Client: My target is a phage gp6-like head-tail connector protein: MMLEQVKKYLRIDESEDDDFLALLINAAKLDLKDSGVSEPKEKDERYDLAVMLYCALHYENRDPSLKIDKLNFAYQSLILKLKRYGDVDESSTF

My starting antibody Fv is: VH: EVQLVESGGGLIQPGGSLRLSCSASEFDLIEYQMTWVRQAPGKGLEWVSIITYLGVTYYADSVKGRFSISRDDSRNTLYLQMNSLRAEDTAVYYCARKDDIVSGGLAGDIFDIWGQGTMVTVSS VL: QSALTQPPSASGSPGQSVTISCTGTRSNIGGNNFVSWYQQHPGKAPKLIISETSKRQSGVPARFSGSKSGNRASLTVSGLQTEDEADYYCSSEVEGTLVNVFGTGTKVTVL

Here is the predicted structure of the unmutated complex.
Amino acid sequence: MMLEQVKKYLRIDESEDDDFLALLINAAKLDLKDSGVSEPKEKDERYDLAVMLYCALHYENRDPSLKIDKLNFAYQSLILKLKRYGDVDESSTF
Amino acid sequence: EVQLVESGGGLIQPGGSLRLSCSASEFDLIEYQMTWVRQAPGKGLEWVSIITYLGVTYYADSVKGRFSISRDDSRNTLYLQMNSLRAEDTAVYYCARKDDIVSGGLAGDIFDIWGQGTMVTVSS
Amino acid sequence: QSALTQPPSASGSPGQSVTISCTGTRSNIGGNNFVSWYQQHPGKAPKLIISETSKRQSGVPARFSGSKSGNRASLTVSGLQTEDEADYYCSSEVEGTLVNVFGTGTKVTVL
């Protein structure tokens, strides 16, 4: 499901890179977790957007119109937003 | 300086279609999330639609399936295609820039730049 | 998604304080949502005055302040002046989504 969304927004019609894209999706989830954002139990459109931004940043040859610095700002901003909504994690106890 | 200008409003009959445009000056639309917000005469603001950094779109339930947000990066212009218009769609339509990046690295949920609005009247 | 509830009107004499409530649910106000406030003078586009629940935007007088407790956000205008006569709207993003909601709006009248 996430793979199909990533392919749609990166405009990838073929299946040749599916294994690599799946690795990028997993890498995105790990990077988000390392940044303090756990994968949500229920669908979260902002989390999904963050995964897609990560994949966009790491997958394609750069289209000159893609502003890598701005996409990275968007990714970092979304991390801050998601952390603000994060549950009181196991670290808070009780 | 930094500016949004809407156009394309007018009088249309129920069931008709209309396309609104929003031209941006002195910033690139592709770098932001862009939003349509409407205001019926004498009424409050109603969020309508957003297009995100990667072109992902979301809609208010009241317009889903009838309205389509899009953008043309080469013209730095945002669009709202409105189909199957109804009397309750009568409103001033504003485009607005959603700024998720704030000073000090905090993400805000704000609409920092607004156009002047364009009036859409749906009447028989 | 339902609008955030605001009183339809509020009024005060110059120099008095006016507080506008903005009531929602946990998913749109009561969680860790940021609330923003917009001022709209007649015939004009809305203008952002408060972001991040309590942060005044550049050029906004110190008499404007925002706060939030539970499912309710508040905008207070202390020392009301005639130019403060306008419509005021709160807004927030719904948790788990990219959908924003606006309040029903409050017309502030300076007597």
């Amino acid at each position: 499901m996430m793979l199909e969304q990533v392919k749609k927004y990166l405009r990838i019609d073929e299946s040749e890179d599916d294994d690599f894209l799946a690795l990028l999706i997993n890498a995105a989830k790990l990077d988000l977790k390392d940044s303090g954002v756990s994968e949500p139990k229920e669908k979260d459109e902002r989390y999904d957007l963050a995964v897609m931004l990560y994949c966009a940043l790491h997958y394609e040859n750069r289209d000159p119109s893609l502003k890598i610095d701005k996409l990275n700002f968007a990714y970092q901003s979304l991390i801050l937003k998601l952390k603000r909504y994060g549950d009181v994690d196991e670290s808070s106890t009780f | 300086e930094v500016q949004l200008v809407e156009s394309g409003g007018g009088l249309i009959q129920p069931g008709g279609s209309l396309r609104l445009s929003c031209s941006a000056s002195e910033f690139d639309l592709i770098e932001y999330q862009m939003t349509w917000v409407r205001q019926a005469p004498g009424k409050g603001l109603e969020w309508v639609s957003i297009i995100t950094y990667l072109g992902v779109t979301y809609y208010a339930d009241s317009v889903k399936g009838r309205f389509s947000i899009s953008r043309d990066d080469s013209r730095n212009t945002l669009y709202l295609q409105m189909n199957s218009l109804r009397a309750e769609d009568t409103a001033v339509y504003y485009c607005a820039r959603k700024d998720d990046i704030v000073s000090g690295g905090l993400a805000g949920d704000i609409f920092d730049i607004w156009g002047q609005g364009t009036m859409v009247t749906v009447s028989s | 998604q339902s609008a955030l509830t605001q009183p339809p009107s509020a009024s005060g004499s110059p120099g008095q304080s006016v507080t506008i409530s903005c009531t929602g649910t946990r998913s749109n106000i009561g969680g860790n949502n940021f609330v923003s406030w917009y001022q709209q003078h007649p015939g004009k586009a809305p203008k952002l005055i408060i972001s991040e629940t309590s942060k005044r935007q550049s050029g906004v007088p110190a008499r404007f302040s925002g706060s939030k407790s539970g499912n309710r956000a508040s905008l207070t205008v202390s020392g009301l002046q005639t130019e403060d006569e306008a419509d005021y709207y709160c807004s927030s993003e719904v948790e788990g989504t990219l959908v924003n909601v606006f309040g029903t709006g409050t017309k502030v009248t300076v007597l």

What is the site like?

Consultant: It is largely helical, with a hydrophobic patch around target Leu49, Met52 and Leu53, and charges including Glu45, Arg46, Lys70 and Lys81. All structures and binding effects here are computed, not measured. Binder residues are labelled heavy or light, and numbering is sequential along each chain.

Client: Heavy Tyr58 rests against target Glu45. Can I order Tyr58→Phe without worrying about losing binding?

Consultant: Yes, predicted binding improves, making this the running best. The ring still meets target Glu45, so the hydroxyl seems dispensable.

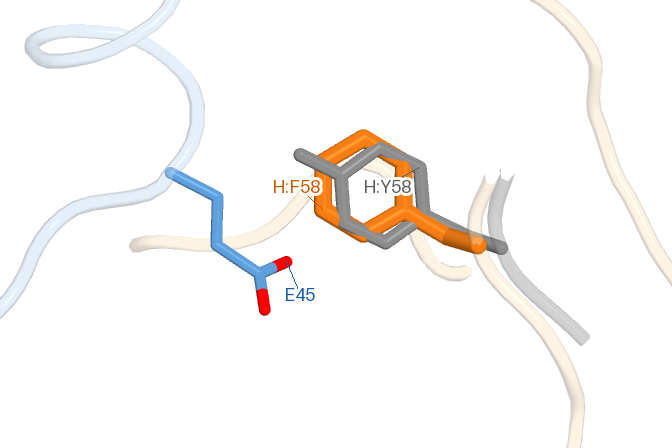
Heavy Tyr58→Phe beside target Glu45, with the old side chain gray, the new orange and target residues blue. Here and below, any dashes link polar atoms that lie close in one sampled model; the text follows the consensus of the predictions, so the two can differ.

Client: Heavy Tyr53 contacts target Ala74, and light Glu95 contacts target Tyr85. Do heavy Tyr53→Gln and light Glu95→Val tighten or loosen the modelled complex?

Consultant: They loosen it greatly. Valine keeps target Tyr85, while glutamine only grazes target Leu71 and Ala74. This round cannot separate their effects.

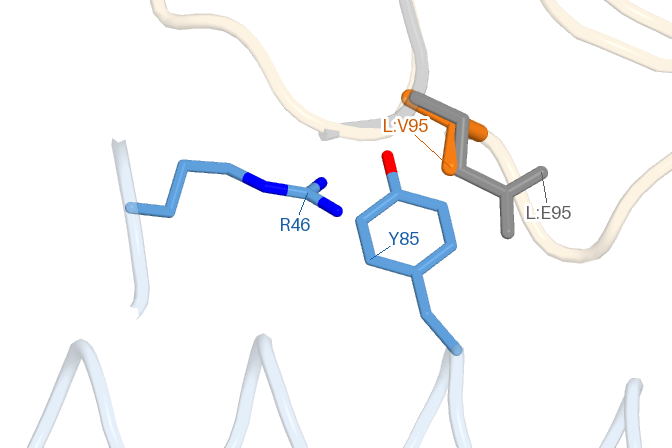
Light Glu95→Val with target Arg46 and Tyr85.

Client: Heavy Thr52 touches target Leu49, and heavy Phe58 touches target Glu45. Would Thr52→Glu with Phe58→Tyr make the binder better?

Consultant: Probably not; it looks worse, though both contacts persist. A charge beside leucine may be costly, as may the restored hydroxyl.

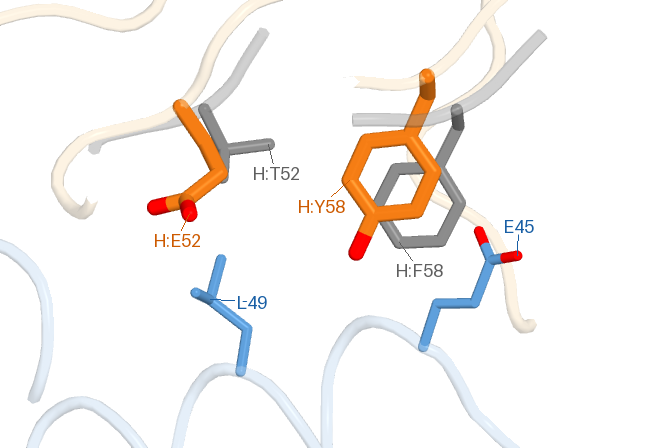
Heavy Thr52→Glu and Phe58→Tyr with target Glu45 and Leu49.

Client: Heavy Phe58 and the light Gly96 backbone engage target Glu45, while light Glu95 meets target Tyr85. Does combining heavy Phe58→Arg with light Glu95→Trp and Gly96→Trp hurt binding?

Consultant: Yes, predicted binding suffers badly. No reliable arrangement emerges, so crowding by the adjacent tryptophans is only a guess.

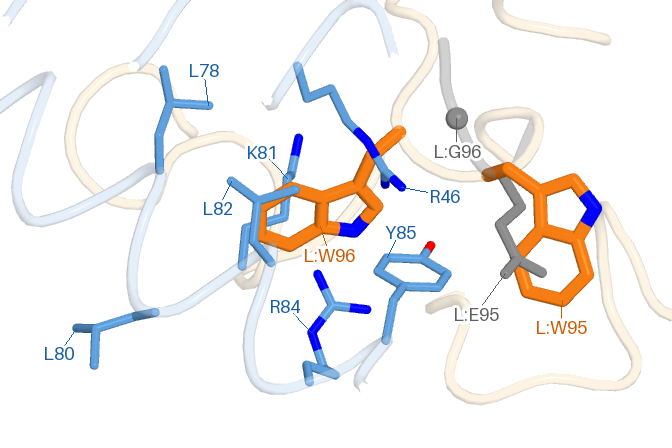
Light Gly96→Trp and Glu95→Trp, overlaid on the earlier pose, with target Arg46, Lys81 and Tyr85.

Client: Light Asn33 lies against target Tyr85. Can I safely order Asn33→Ser?

Consultant: No, binding is expected to drop. Serine scarcely reaches that ring, suggesting it is too short, and heavy Asp109 loses its salt bridge to target Arg84.

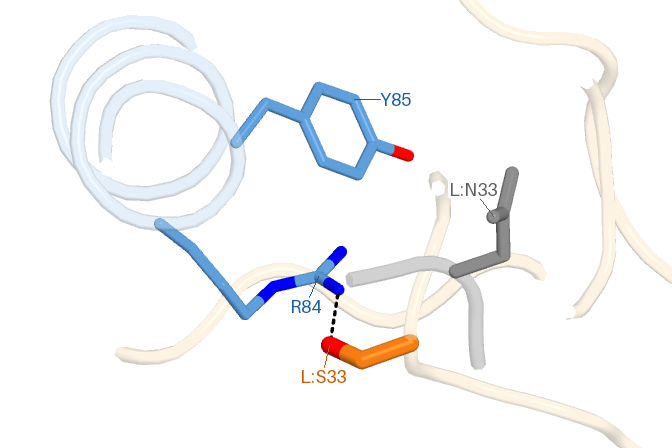
Light Asn33→Ser with target Arg84 and Tyr85.

Client: At that same contact, does light Asn33→Gly tighten or loosen the modelled complex?

Consultant: It loosens it. Glycine only brushes target Arg84 and Tyr85. Both replacements suggest that asparagine's reach matters.

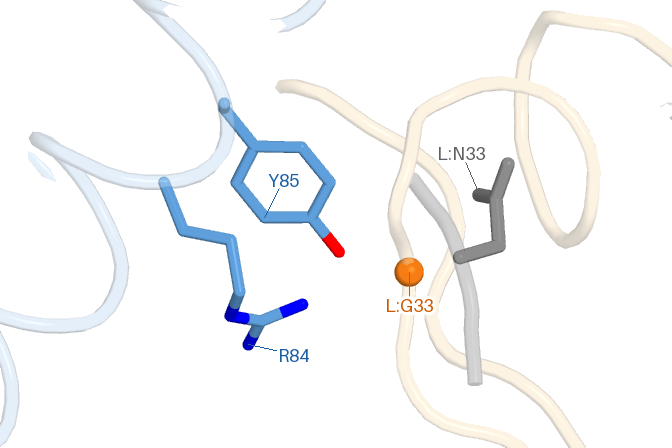
Light Asn33→Gly with target Arg84 and Tyr85.

Client: Heavy Leu54 nestles among target Met52, Leu53, Ala56 and Leu71. Would Leu54→Trp improve the binder?

Consultant: Probably not; it looks far worse. Tryptophan reaches target Tyr9 and Leu66, adding a backbone hydrogen bond to the former, but leaves target Met52 and Ala56. Leucine's smaller, branched shape probably fits better.

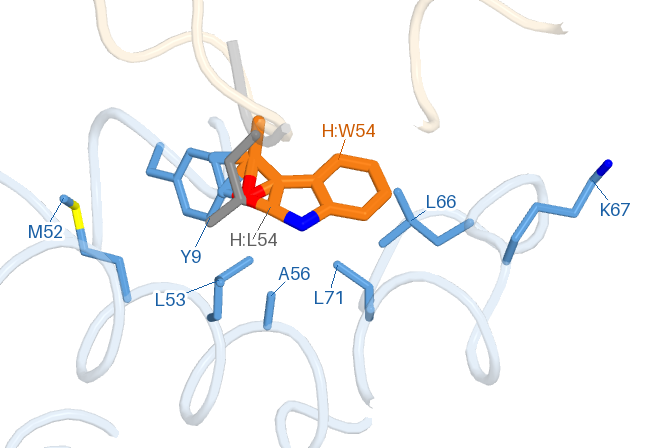
Heavy Leu54→Trp with target Tyr9, Met52, Leu53, Ala56, Leu66 and Leu71.

Client: Heavy Thr52 meets target Leu49, heavy Gly105 skims target Ser77, Leu80 and Lys81, and light Leu98 contacts target Arg46. Do heavy Thr52→Val, heavy Gly105→Asp and light Leu98→Phe hurt binding?

Consultant: No, they are predicted to help, and all join the running best. Phenylalanine spreads across target Glu45, Arg46, Leu49 and Leu78, while valine just grazes target Leu49 and aspartate target Leu80. The ring's broader packing is a plausible cause, but no edit is tested alone.

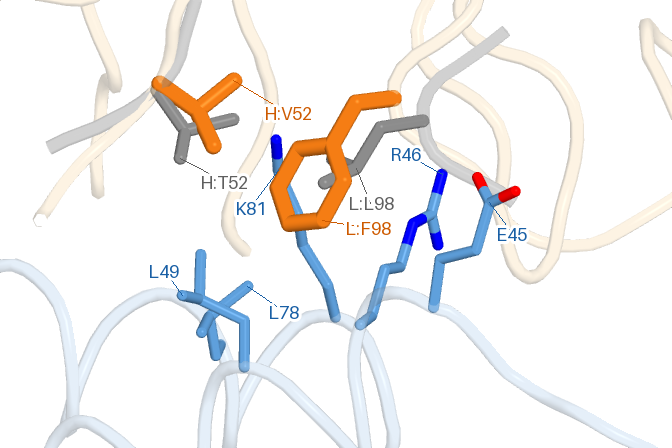
Light Leu98→Phe and heavy Thr52→Val with target Glu45, Arg46, Leu49, Leu78 and Lys81.

Client: Heavy Gly104 hardly reaches target Leu80. Can I order Gly104→Ser without losing binding?

Consultant: Yes, predicted binding holds steady. Serine finds no lasting contact, which may explain why. The running best keeps glycine.

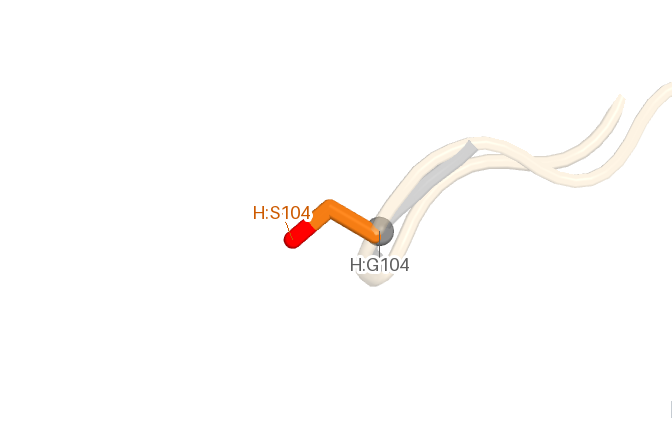
Heavy Gly104→Ser, with no target residue close enough to draw.

Client: Heavy Asp28 pairs with target Lys67, heavy Gly108 brushes target Lys81, and light Glu95 now skims target Arg46. Do heavy Asp28→Tyr, heavy Gly108→Ala and light Glu95→Leu tighten or loosen the modelled complex?

Consultant: They loosen it sharply. Leucine meets target Tyr85, but the other replacements make no stable contact. Target Lys67 loses its salt bridges to heavy Asp28 and Glu31, which may contribute.

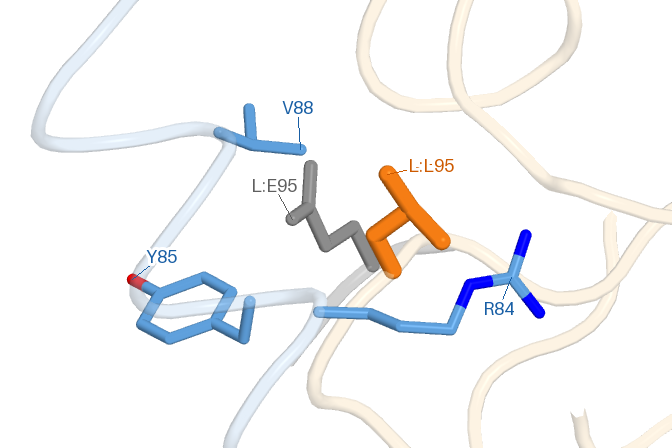
Light Glu95→Leu with target Arg84, Tyr85 and Val88, the old binder overlaid on the new pose.

Client: Heavy Val56 leans on target Tyr9. Would Val56→Arg make a better binder?

Consultant: Probably not; the prediction is worse. Arginine hydrogen-bonds to target Tyr9, pairs with target Glu45 and touches target Leu49 and Met52. Contacts lost elsewhere, with target Arg46, Ser77 and Leu80, may outweigh those gains.

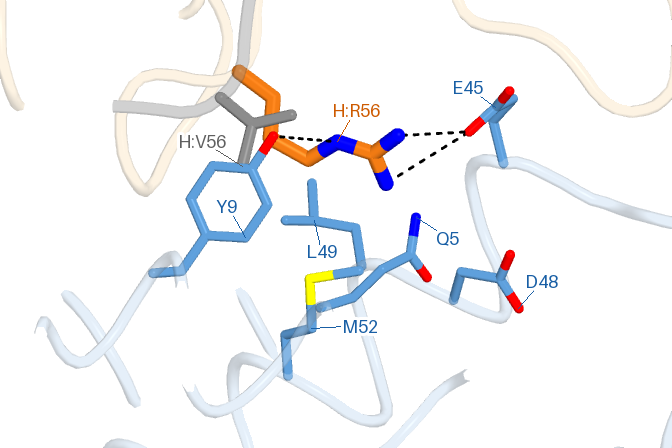
Heavy Val56→Arg with target Tyr9, Glu45, Leu49 and Met52.

Client: Heavy Glu31 pairs with target Lys67 and Lys70, heavy Leu54 touches target Met52 and Leu53, and heavy Asp100 engages target Ser77 and Lys81. Do Glu31→Leu, Leu54→Trp and Asp100→Asn hurt binding?

Consultant: Yes, severely, in the prediction. Leucine still touches target Lys70, but both acids' salt bridges vanish, and tryptophan lies toward target Tyr9 and Leu66. Its earlier showing alone suggests the tryptophan contributes.

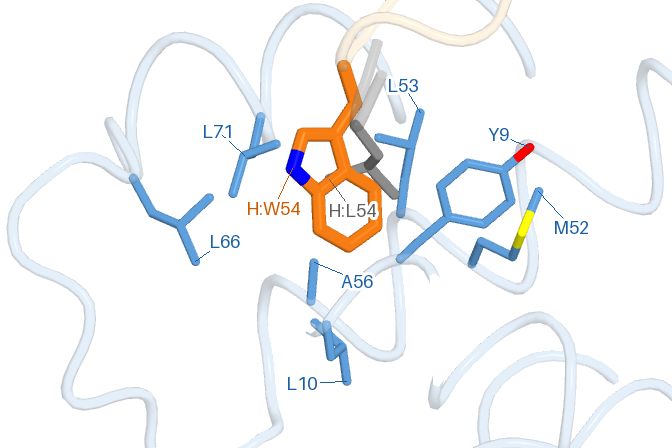
Heavy Leu54→Trp with target Tyr9, Leu10, Met52, Leu53 and Leu66.

Client: Heavy Tyr53 contacts target Leu49 and Ala74, heavy Asp100 bridges to target Lys81, and heavy Gly108 grazes that lysine. Can I order Tyr53→Gln, Asp100→Val and Gly108→His without sacrificing binding?

Consultant: Yes, binding is expected to hold, though the running best stays as it is. Glutamine keeps target Ala74, valine skims target Phe73 and Ser77, and histidine has no steady partner. The lost salt bridge seems dispensable in this combination.

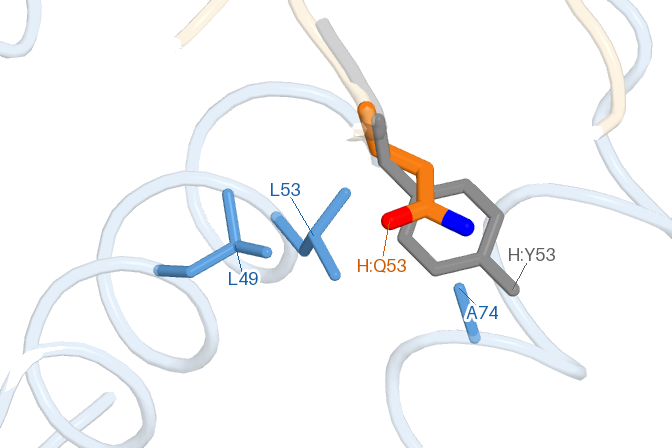
Heavy Tyr53→Gln with target Leu49, Leu53 and Ala74.

Client: Heavy Leu106 lightly touches target Leu80. Does Leu106→Ser, with that same heavy Tyr53→Gln, tighten or loosen the modelled complex?

Consultant: It tightens it, and both edits enter the running best. Glutamine retains target Ala74, and serine still brushes target Leu80. Heavy Val52 settles against target Leu49, and light Asn33 hydrogen-bonds to target Tyr85. Better overall seating may be responsible, but neither edit can take sole credit.

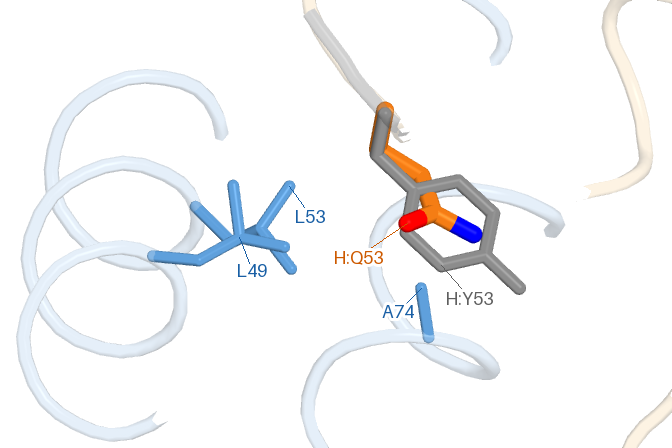
Heavy Tyr53→Gln near target Leu49, Leu53 and Ala74.

Client: Light Glu93 forms a salt bridge with target Arg46. Does Glu93→Trp hurt binding?

Consultant: Yes, predicted binding falls. Tryptophan lies against target Lys81, the binder shifts, and heavy Asp100 loses its bridge to that lysine. An acid probably suits this basic patch better than a bulky ring.

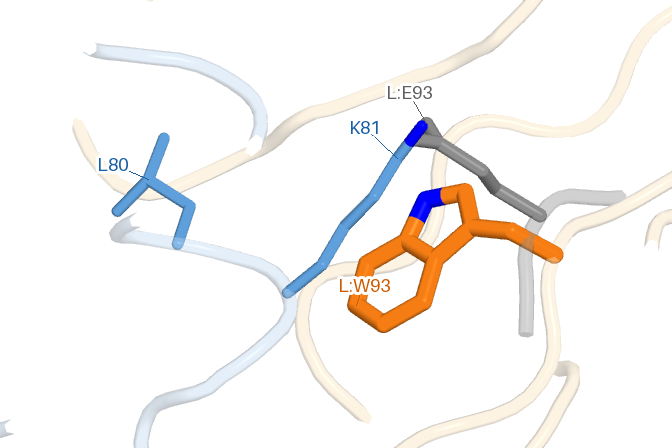
Light Glu93→Trp with target Leu80 and Lys81, the old binder overlaid on the new pose.

Client: Which design comes out best overall?

Consultant: The one carrying heavy Thr52→Val, Tyr53→Gln, Tyr58→Phe, Gly105→Asp and Leu106→Ser, plus light Leu98→Phe. It is predicted to bind far better than the start: VH: EVQLVESGGGLIQPGGSLRLSCSASEFDLIEYQMTWVRQAPGKGLEWVSIIVQLGVTFYADSVKGRFSISRDDSRNTLYLQMNSLRAEDTAVYYCARKDDIVSGDSAGDIFDIWGQGTMVTVSS VL: QSALTQPPSASGSPGQSVTISCTGTRSNIGGNNFVSWYQQHPGKAPKLIISETSKRQSGVPARFSGSKSGNRASLTVSGLQTEDEADYYCSSEVEGTFVNVFGTGTKVTVL

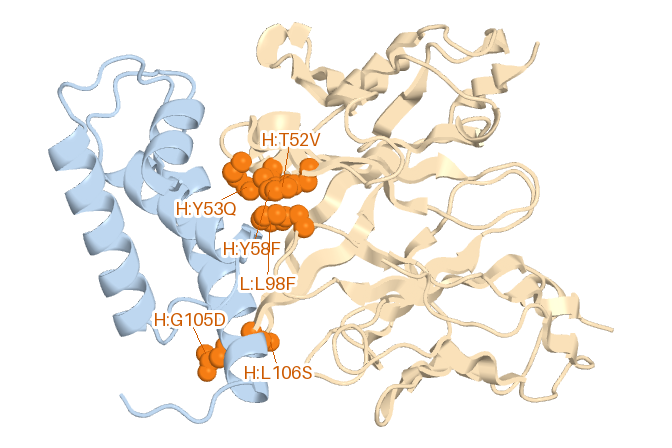
The final complex, with the target pale blue, the binder pale orange and changed side chains as orange spheres.

Client: What does this target want from a binder?

Consultant: The predictions favor modest aliphatic side chains at heavy Leu54 and Val56, facing target Met52, Leu53 and Tyr9, and phenylalanine at heavy 58 against target Glu45. They favor light Asn33 reaching target Tyr85, and acidic light Glu93 pairing with target Arg46. Support for an aromatic ring at light 98, acids at heavy 28 and 31, and keeping light Glu95 comes only from combined edits.

They argue against tryptophan at heavy 54 or light 93, arginine at heavy 56, and shortening light 33. Extra contacts from a larger side chain are no guarantee of a gain when existing ones are lost.